# Designing an antibody Fv against RsmD

The target is the 16S rRNA (guanine(966)-N(2))-methyltransferase RsmD from Bacteroidota.

Target sequence: MRIIGGKFGRRRFNPPANNWPTRPTTDYAKEALYNILQNRIDFEETKMLDLFGGTGNHCYEFVSRGSTDVTYVDSFGKCIAFVRKTAKELDVENNLTVLKSDVFRFIKSADEQYDFIFADPPYHLKTLNQLPDLILDNGLLATDGILVIEHDQQNSFEEHKRFVDVRKYGGCIFSFFE

Starting Fv, with each chain numbered sequentially: VH: QVQLQQSGPGLVKPSGTLSLTCAVSGASISDDYWWSWVRQSPGRGLEWIGGIYGADSTIYSPSLKSRVTMSVDQPKNQFSLHLTSVTAADTAVYYCARRLKGDSYWGQGTLVTVSS VL: DIQLTQSPSSLSVSVGDRVTITCRASQAVYIYLAWYQQKPGKAPKLLLYAASNLQSGVPSRFSGSGSGTDFTLTISSLQPEDFATYYCQHPSLRSFFGGGTKVEIK

Co-folded model of the target and the binder:
Amino acid sequence: MRIIGGKFGRRRFNPPANNWPTRPTTDYAKEALYNILQNRIDFEETKMLDLFGGTGNHCYEFVSRGSTDVTYVDSFGKCIAFVRKTAKELDVENNLTVLKSDVFRFIKSADEQYDFIFADPPYHLKTLNQLPDLILDNGLLATDGILVIEHDQQNSFEEHKRFVDVRKYGGCIFSFFE
Amino acid sequence: QVQLQQSGPGLVKPSGTLSLTCAVSGASISDDYWWSWVRQSPGRGLEWIGGIYGADSTIYSPSLKSRVTMSVDQPKNQFSLHLTSVTAADTAVYYCARRLKGDSYWGQGTLVTVSS
Amino acid sequence: DIQLTQSPSSLSVSVGDRVTITCRASQAVYIYLAWYQQKPGKAPKLLLYAASNLQSGVPSRFSGSGSGTDFTLTISSLQPEDFATYYCQHPSLRSFFGGGTKVEIK
Repeated sequence: MRIIGGKFGRRRFNPPANNWPTRPTTDYAKEALYNILQNRIDFEETKMLDLFGGTGNHCYEFVSRGSTDVTYVDSFGKCIAFVRKTAKELDVENNLTVLKSDVFRFIKSADEQYDFIFADPPYHLKTLNQLPDLILDNGLLATDGILVIEHDQQNSFEEHKRFVDVRKYGGCIFSFFE
Repeated sequence: QVQLQQSGPGLVKPSGTLSLTCAVSGASISDDYWWSWVRQSPGRGLEWIGGIYGADSTIYSPSLKSRVTMSVDQPKNQFSLHLTSVTAADTAVYYCARRLKGDSYWGQGTLVTVSS
Repeated sequence: DIQLTQSPSSLSVSVGDRVTITCRASQAVYIYLAWYQQKPGKAPKLLLYAASNLQSGVPSRFSGSGSGTDFTLTISSLQPEDFATYYCQHPSLRSFFGGGTKVEIK
């Protein structure tokens, strides 16, 4: 996987992700997403939450683009170890907080807000359709904030009351909420 | 009921190491909560030192990061604070605490005096 | 980092008085602002969380309001046991405390 833009643009990372329960976003889909985001947010002033962060694809991109307050959450120990190692190699440990937690428990216990929330849940998650409500009803999204959920065609959020946009890139779909 | 019981010496020599332990009953330190140390002095008020999340992730105050470590003893259900190279400015009442949305639980406090 | 500024730093008041204490955050914190009471020699005790939610066992004379940057703790009719120091807190990952407000007998 590769960081696309910012301070660490073109950096490559090869996680030993054989049999890891992660779904990597393609470089094409990631580039398309960040072309949208660079016109909508100021990364340097954005407090970011990366839920189901996996190998860290999005948290690295945010810190690379100038974000200084990024929180990564995942429950899988090998991903946690990889992301902590990478944060050290990039010298961004002061900008990136890496938490090992069940994501649903984290959401229910959170007592602060984020300007941008990205969630990339496992595609087989039976409760995936409930995820926007869980995040939004627990008050995690700040005023004028953006929530993006990555999913496939098995799910649709277009009828959700806070849904605002959808972008599709092959089998990768980004649903936007505000 | 969750209870936090502190132990450790109340007198430390300059340049020495402050060491305190917090024993937890009524909950597991591996639960997804922040297990924290906070200190209080007349000149600085309440100051967060650092925290351990779920017996795993550790975050320290930037101003103390170079001198502080925290650790967990899961079999004993305890977490500890170590602050090195202490000076008179580190004289304070030290509290351990659990942060929970709604309720918070605090230890009884330990006055630690840094003196020759 | 978020700075919390409390006002006033101290109050001289009588039993039965209405007491108002303010807390201002240097950045917006939505409603994530807690209030603590501390008596000499004791650990802080949580009174309110999420700006206005009264902690179980805390008397109804305590109330809180605010969102964003400006928050208020109110004691509607001060009782003898309410003479204490009061702290606001933003309970983020790097918990932040206000400087305190000492409420003293007049």

All structures and binding effects described here are predicted by computer, and none has been measured.

## CDR-H3 and the light-chain loops

Round 1. Heavy-chain Lys101 in CDR-H3 only brushes target Lys108, Ser109, Ala110 and Asn138. What does K101P do?

Prediction: The swap is expected to hurt. Proline rests against target Ser109 and Asp111, but it probably constrains the loop, and it removes a positive charge near an acidic patch. The starting design remains the running best.

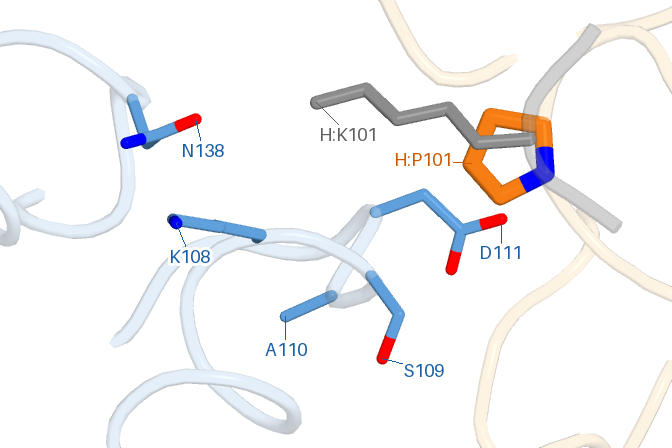
Heavy-chain K101P near target Lys108 to Asp111 and Asn138, with the old side chain gray, the new one orange and target residues blue. Dashes in these pictures mark polar contacts in a single prediction; a bond that most other predictions lack is treated as absent in the text.

Round 2. Light-chain Ser92 in CDR-L3 lies against target Glu112. How does S92T fare?

Prediction: Threonine is expected to hurt. It still touches Glu112, but heavy-chain Arg99 loses its salt bridge to target Asp111, light-chain Pro91 leaves that aspartate, and light-chain Tyr32 leaves target Gln113. The extra methyl group may crowd a tight spot.

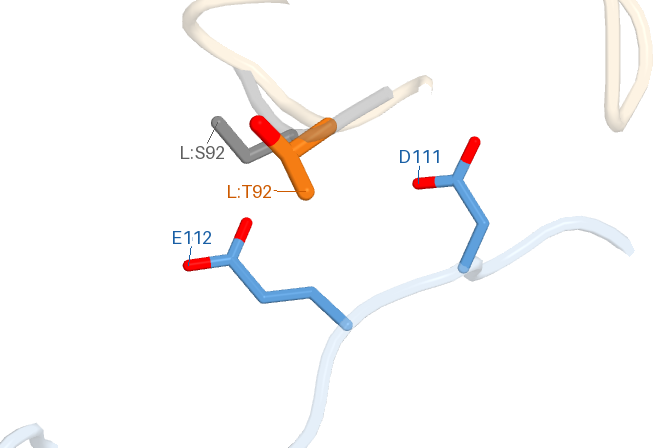
Light-chain S92T beside target Asp111 and Glu112.

Round 3. Light-chain Arg94, also in CDR-L3, has no lasting contact with the target. Does R94N matter?

Prediction: It is expected to hurt. Asparagine makes no lasting contact either, so the contacts do not explain this result.

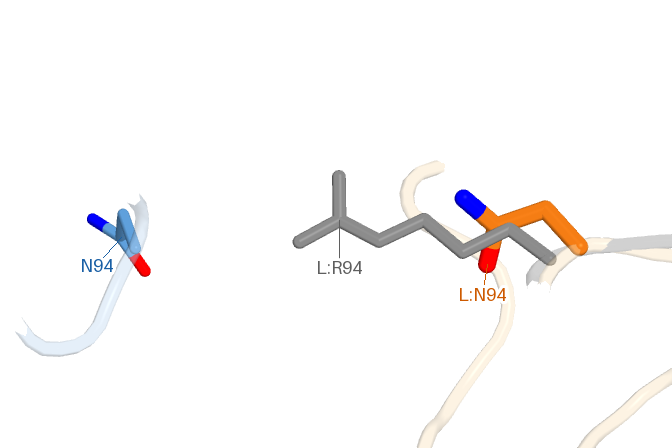
Light-chain R94N, drawn with target Asn94.

Round 4. Light-chain Tyr32 in CDR-L1 covers target Asp111, Glu112 and Gln113 and hydrogen-bonds to the backbone of Asn138, while light-chain Ser92 touches Glu112. What follows from Y32H with S92N?

Prediction: Together they are expected to hurt. Histidine keeps Asp111 and Glu112, loses Gln113 and moves its hydrogen bond to the backbone of target Gly139. Asparagine stays against Glu112. Either a smaller ring at 32 or more bulk at 92 could be responsible.

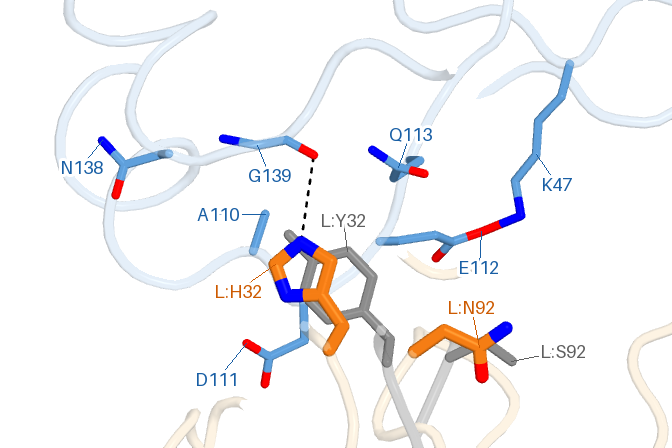
Light-chain Y32H and S92N near target Asp111 to Gln113, Asn138 and Gly139.

## CDR-H2 and the light-chain loops

Round 5. Heavy-chain Asp56 in CDR-H2 forms a salt bridge with target Arg84 and touches Lys100. Light-chain Tyr32 covers the target's 111–113 loop. What if heavy-chain D56N joins light-chain Y32R?

Prediction: This pair is expected to hurt badly. No reliable binding arrangement emerges, so there are no new contacts to read. Losing an acid beside basic residues and losing a flat ring are both plausible causes.

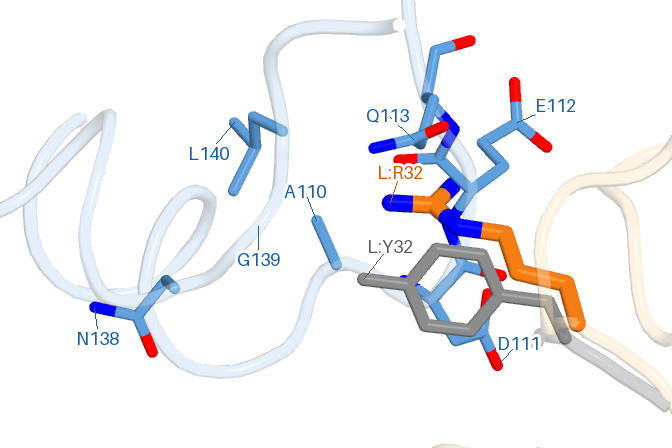
Light-chain Y32R laid onto the earlier design's pose, near target Asp111 to Gln113 and Asn138.

Round 6. Heavy-chain Asp56 pairs with target Arg84, and light-chain Leu93 in CDR-L3 leans on target Thr71 while its backbone hydrogen-bonds to Glu112. How do heavy-chain D56T and light-chain L93G fare?

Prediction: Expect them to hurt a great deal. Threonine only grazes Arg84 and Lys100, and glycine hardly reaches Glu112. Heavy-chain Ile59 also leaves target Thr97, and light-chain Pro91 leaves Asp111. Giving up a salt bridge and nonpolar packing together probably loosens both regions.

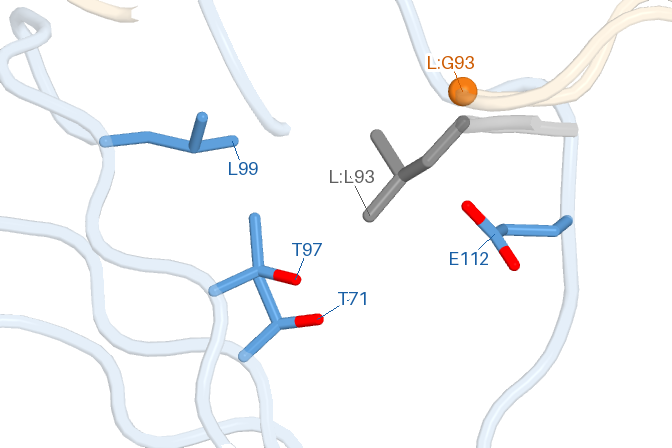
Light-chain L93G near target Thr71, Thr97, Leu99 and Glu112.

Round 7. Heavy-chain Tyr53 in CDR-H2 rests on target Ser101, and light-chain Tyr30 in CDR-L1 on target Gln113. What comes of heavy-chain Y53M with light-chain Y30S?

Prediction: The combination is expected to hurt. Serine still reaches Gln113, but methionine only skims target Lys100, Ser101, Phe106 and Ser109. Heavy-chain Lys101 gains contact with target Asp111, while heavy-chain Asp56 stops packing against Lys100. Broad, rigid rings may fill these sites better, though the two swaps cannot be separated.

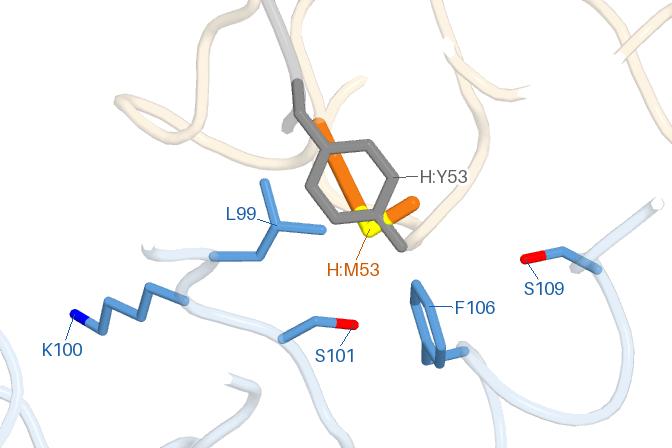
Heavy-chain Y53M near target Lys100, Ser101, Phe106 and Ser109.

## Charged and polar contacts of the heavy chain

Round 8. Heavy-chain Arg99 in CDR-H3 forms a salt bridge with target Asp111, which light-chain Tyr32 also covers. What do heavy-chain R99V and light-chain Y32N do?

Prediction: They are expected to hurt severely, and the Fv cannot be placed with confidence. Valine cannot pair with an acid and asparagine has no ring, so Asp111 probably loses support from both chains.

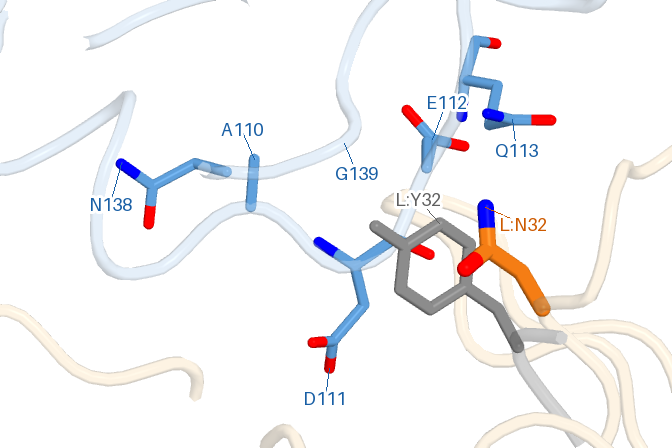
Light-chain Y32N near target Asp111 to Gln113 and Asn138.

Round 9. Heavy-chain Asp32 in CDR-H1 forms a salt bridge with Arg105 on a target helix. Heavy-chain Ile59 in CDR-H2 touches Thr97 on a target strand. How does D32N with I59F compare?

Prediction: These swaps are expected to hurt. Asparagine trades the salt bridge for a hydrogen bond to target Ser101. Phenylalanine touches both Thr97 and Leu99, but heavy-chain Ser57 loses Leu99 and its bond to the target's Lys100 backbone. The lost charge, crowding by the ring, or both may be to blame.

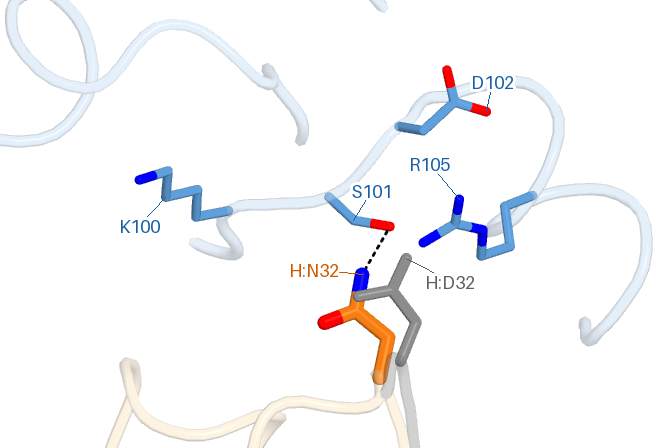
Heavy-chain D32N near target Ser101, Asp102 and Arg105.

Round 10. Heavy-chain Ser57 in CDR-H2 touches target Leu99 and hydrogen-bonds to Arg84 and the backbone of Val98 and Lys100. What happens if S57I accompanies heavy-chain D32G, at the partner of target Arg105?

Prediction: The pair is expected to hurt heavily, leaving no dependable model of the complex. Isoleucine's side chain cannot hydrogen-bond to the strand, and glycine offers Arg105 no charge. Either loss could matter.

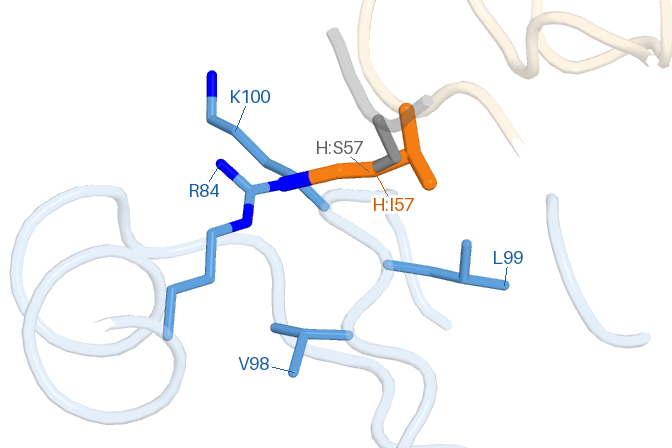
Heavy-chain S57I near target Arg84, Val98, Leu99 and Lys100.

## Around target Asp111 and Glu112

Round 11. Light-chain Ser92 sits against the acidic target Glu112. What does S92R bring?

Prediction: Arginine is expected to hurt greatly, and the complex takes no convincing shape. Despite the complementary charge, the side chain is probably too large, as the threonine result also suggests.

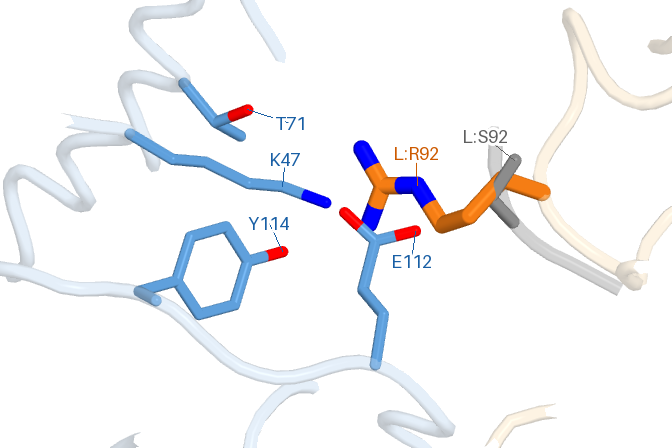
Light-chain S92R laid onto the earlier design's pose, near target Lys47, Thr71, Glu112 and Tyr114.

Round 12. Heavy-chain Ser57 hydrogen-bonds to target Arg84 and the 98–100 strand, and light-chain Tyr32 covers the target's 111–113 loop. What about heavy-chain S57N with light-chain Y32W?

Prediction: These swaps are expected to help, and both enter the running best. Asparagine keeps the bonds to Arg84 and the Lys100 backbone, drops Val98, and packs against Leu99 and Lys100. Heavy-chain Asp56 shifts its salt bridge to Lys100 and holds Arg84 through its own backbone, while heavy-chain Trp34 leaves Leu99. The new tryptophan covers Asp111 and Glu112 but gives up target Gln113 and Asn138. The reworked polar network, the broader ring or both could explain the gain.

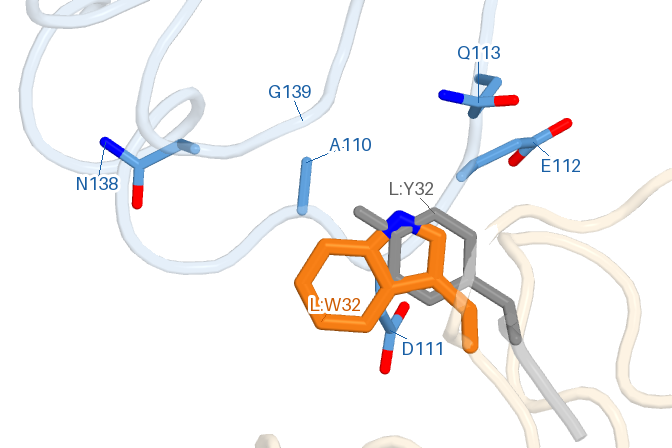
Light-chain Y32W near target Asp111 to Gln113, Asn138 and Gly139.

Round 13. In the new running best, light-chain Ser92 is still the residue that started against target Glu112. What does S92G do?

Prediction: Glycine is expected to help and is carried forward. Its backbone hydrogen-bonds to target Asp111. Having no side chain probably lets the loop approach more closely, which fits the poorer results whenever this position grew.

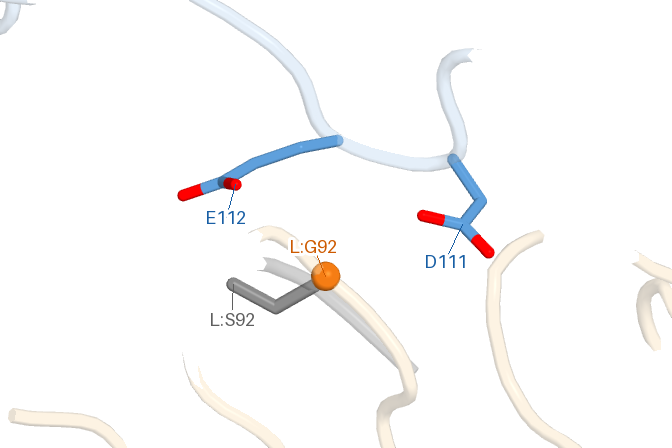
Light-chain S92G beside target Asp111 and Glu112.

Round 14. Light-chain Trp32 lies over target Asp111 and Glu112. How does W32R fare against these acids?

Prediction: Expect it to hurt substantially, so tryptophan stays. Arginine touches only Glu112 and forms no salt bridge. Heavy-chain Tyr53 gains target Phe106, but heavy-chain Asp56 loses its bond to Arg84 and its packing on Lys100, and heavy-chain Lys101 leaves target Ser109. This lone swap suggests that a broad ring matters more here than opposite charge.

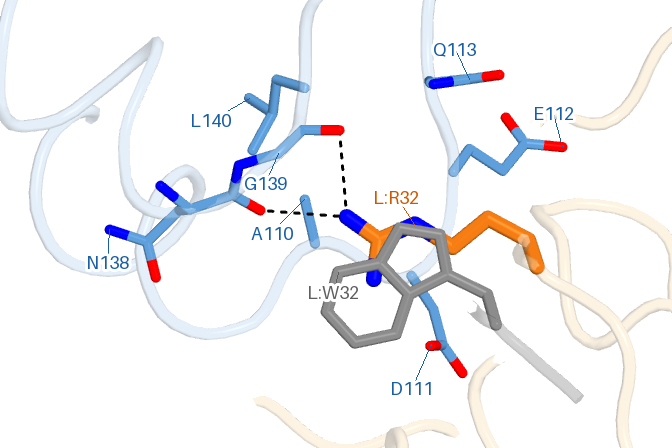
Light-chain W32R near target Asp111, Glu112, Gln113 and Asn138.

## What this target wants

The best design comes from round 13 and carries heavy-chain S57N with light-chain Y32W and S92G. It is predicted to bind far better than the start, with a confidently modelled interface.

Final Fv: VH: QVQLQQSGPGLVKPSGTLSLTCAVSGASISDDYWWSWVRQSPGRGLEWIGGIYGADNTIYSPSLKSRVTMSVDQPKNQFSLHLTSVTAADTAVYYCARRLKGDSYWGQGTLVTVSS VL: DIQLTQSPSSLSVSVGDRVTITCRASQAVYIWLAWYQQKPGKAPKLLLYAASNLQSGVPSRFSGSGSGTDFTLTISSLQPEDFATYYCQHPGLRSFFGGGTKVEIK

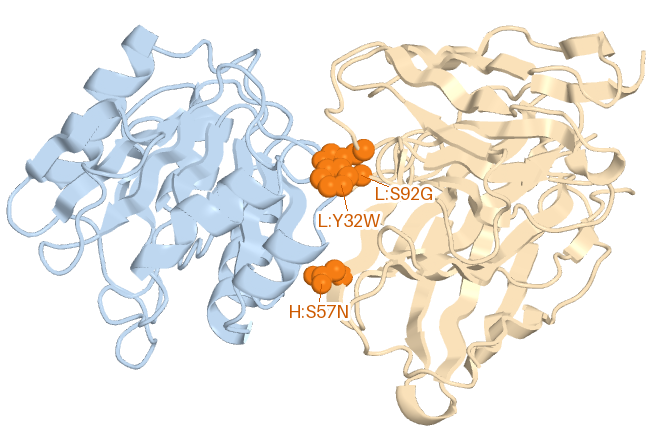
The whole final complex, with the target pale blue, the binder pale orange and side chains that differ from the start as orange spheres.

Against the target's Asp111–Glu112 loop, the predictions favor a large aromatic ring at light-chain 32, glycine at light-chain 92 and a salt bridge from heavy-chain Arg99. Light-chain Pro91 and Leu93 pack alongside.

Against the target's basic residues, they favor acids at heavy-chain 32, facing Arg105, and heavy-chain 56, facing Lys100 and Arg84. A compact hydrogen-bonding residue such as asparagine suits heavy-chain 57. They also favor keeping heavy-chain Tyr53 and Ile59 and light-chain Tyr30. These preferences, like those for Arg99 and Leu93, rest on paired swaps and are less certain.

The predictions argue against bulk at light-chain 92, proline at heavy-chain 101 and, for unclear reasons, asparagine at light-chain 94. They also discourage arginine at light-chain 32 or 92, where fit appears to outweigh the pull of nearby acids.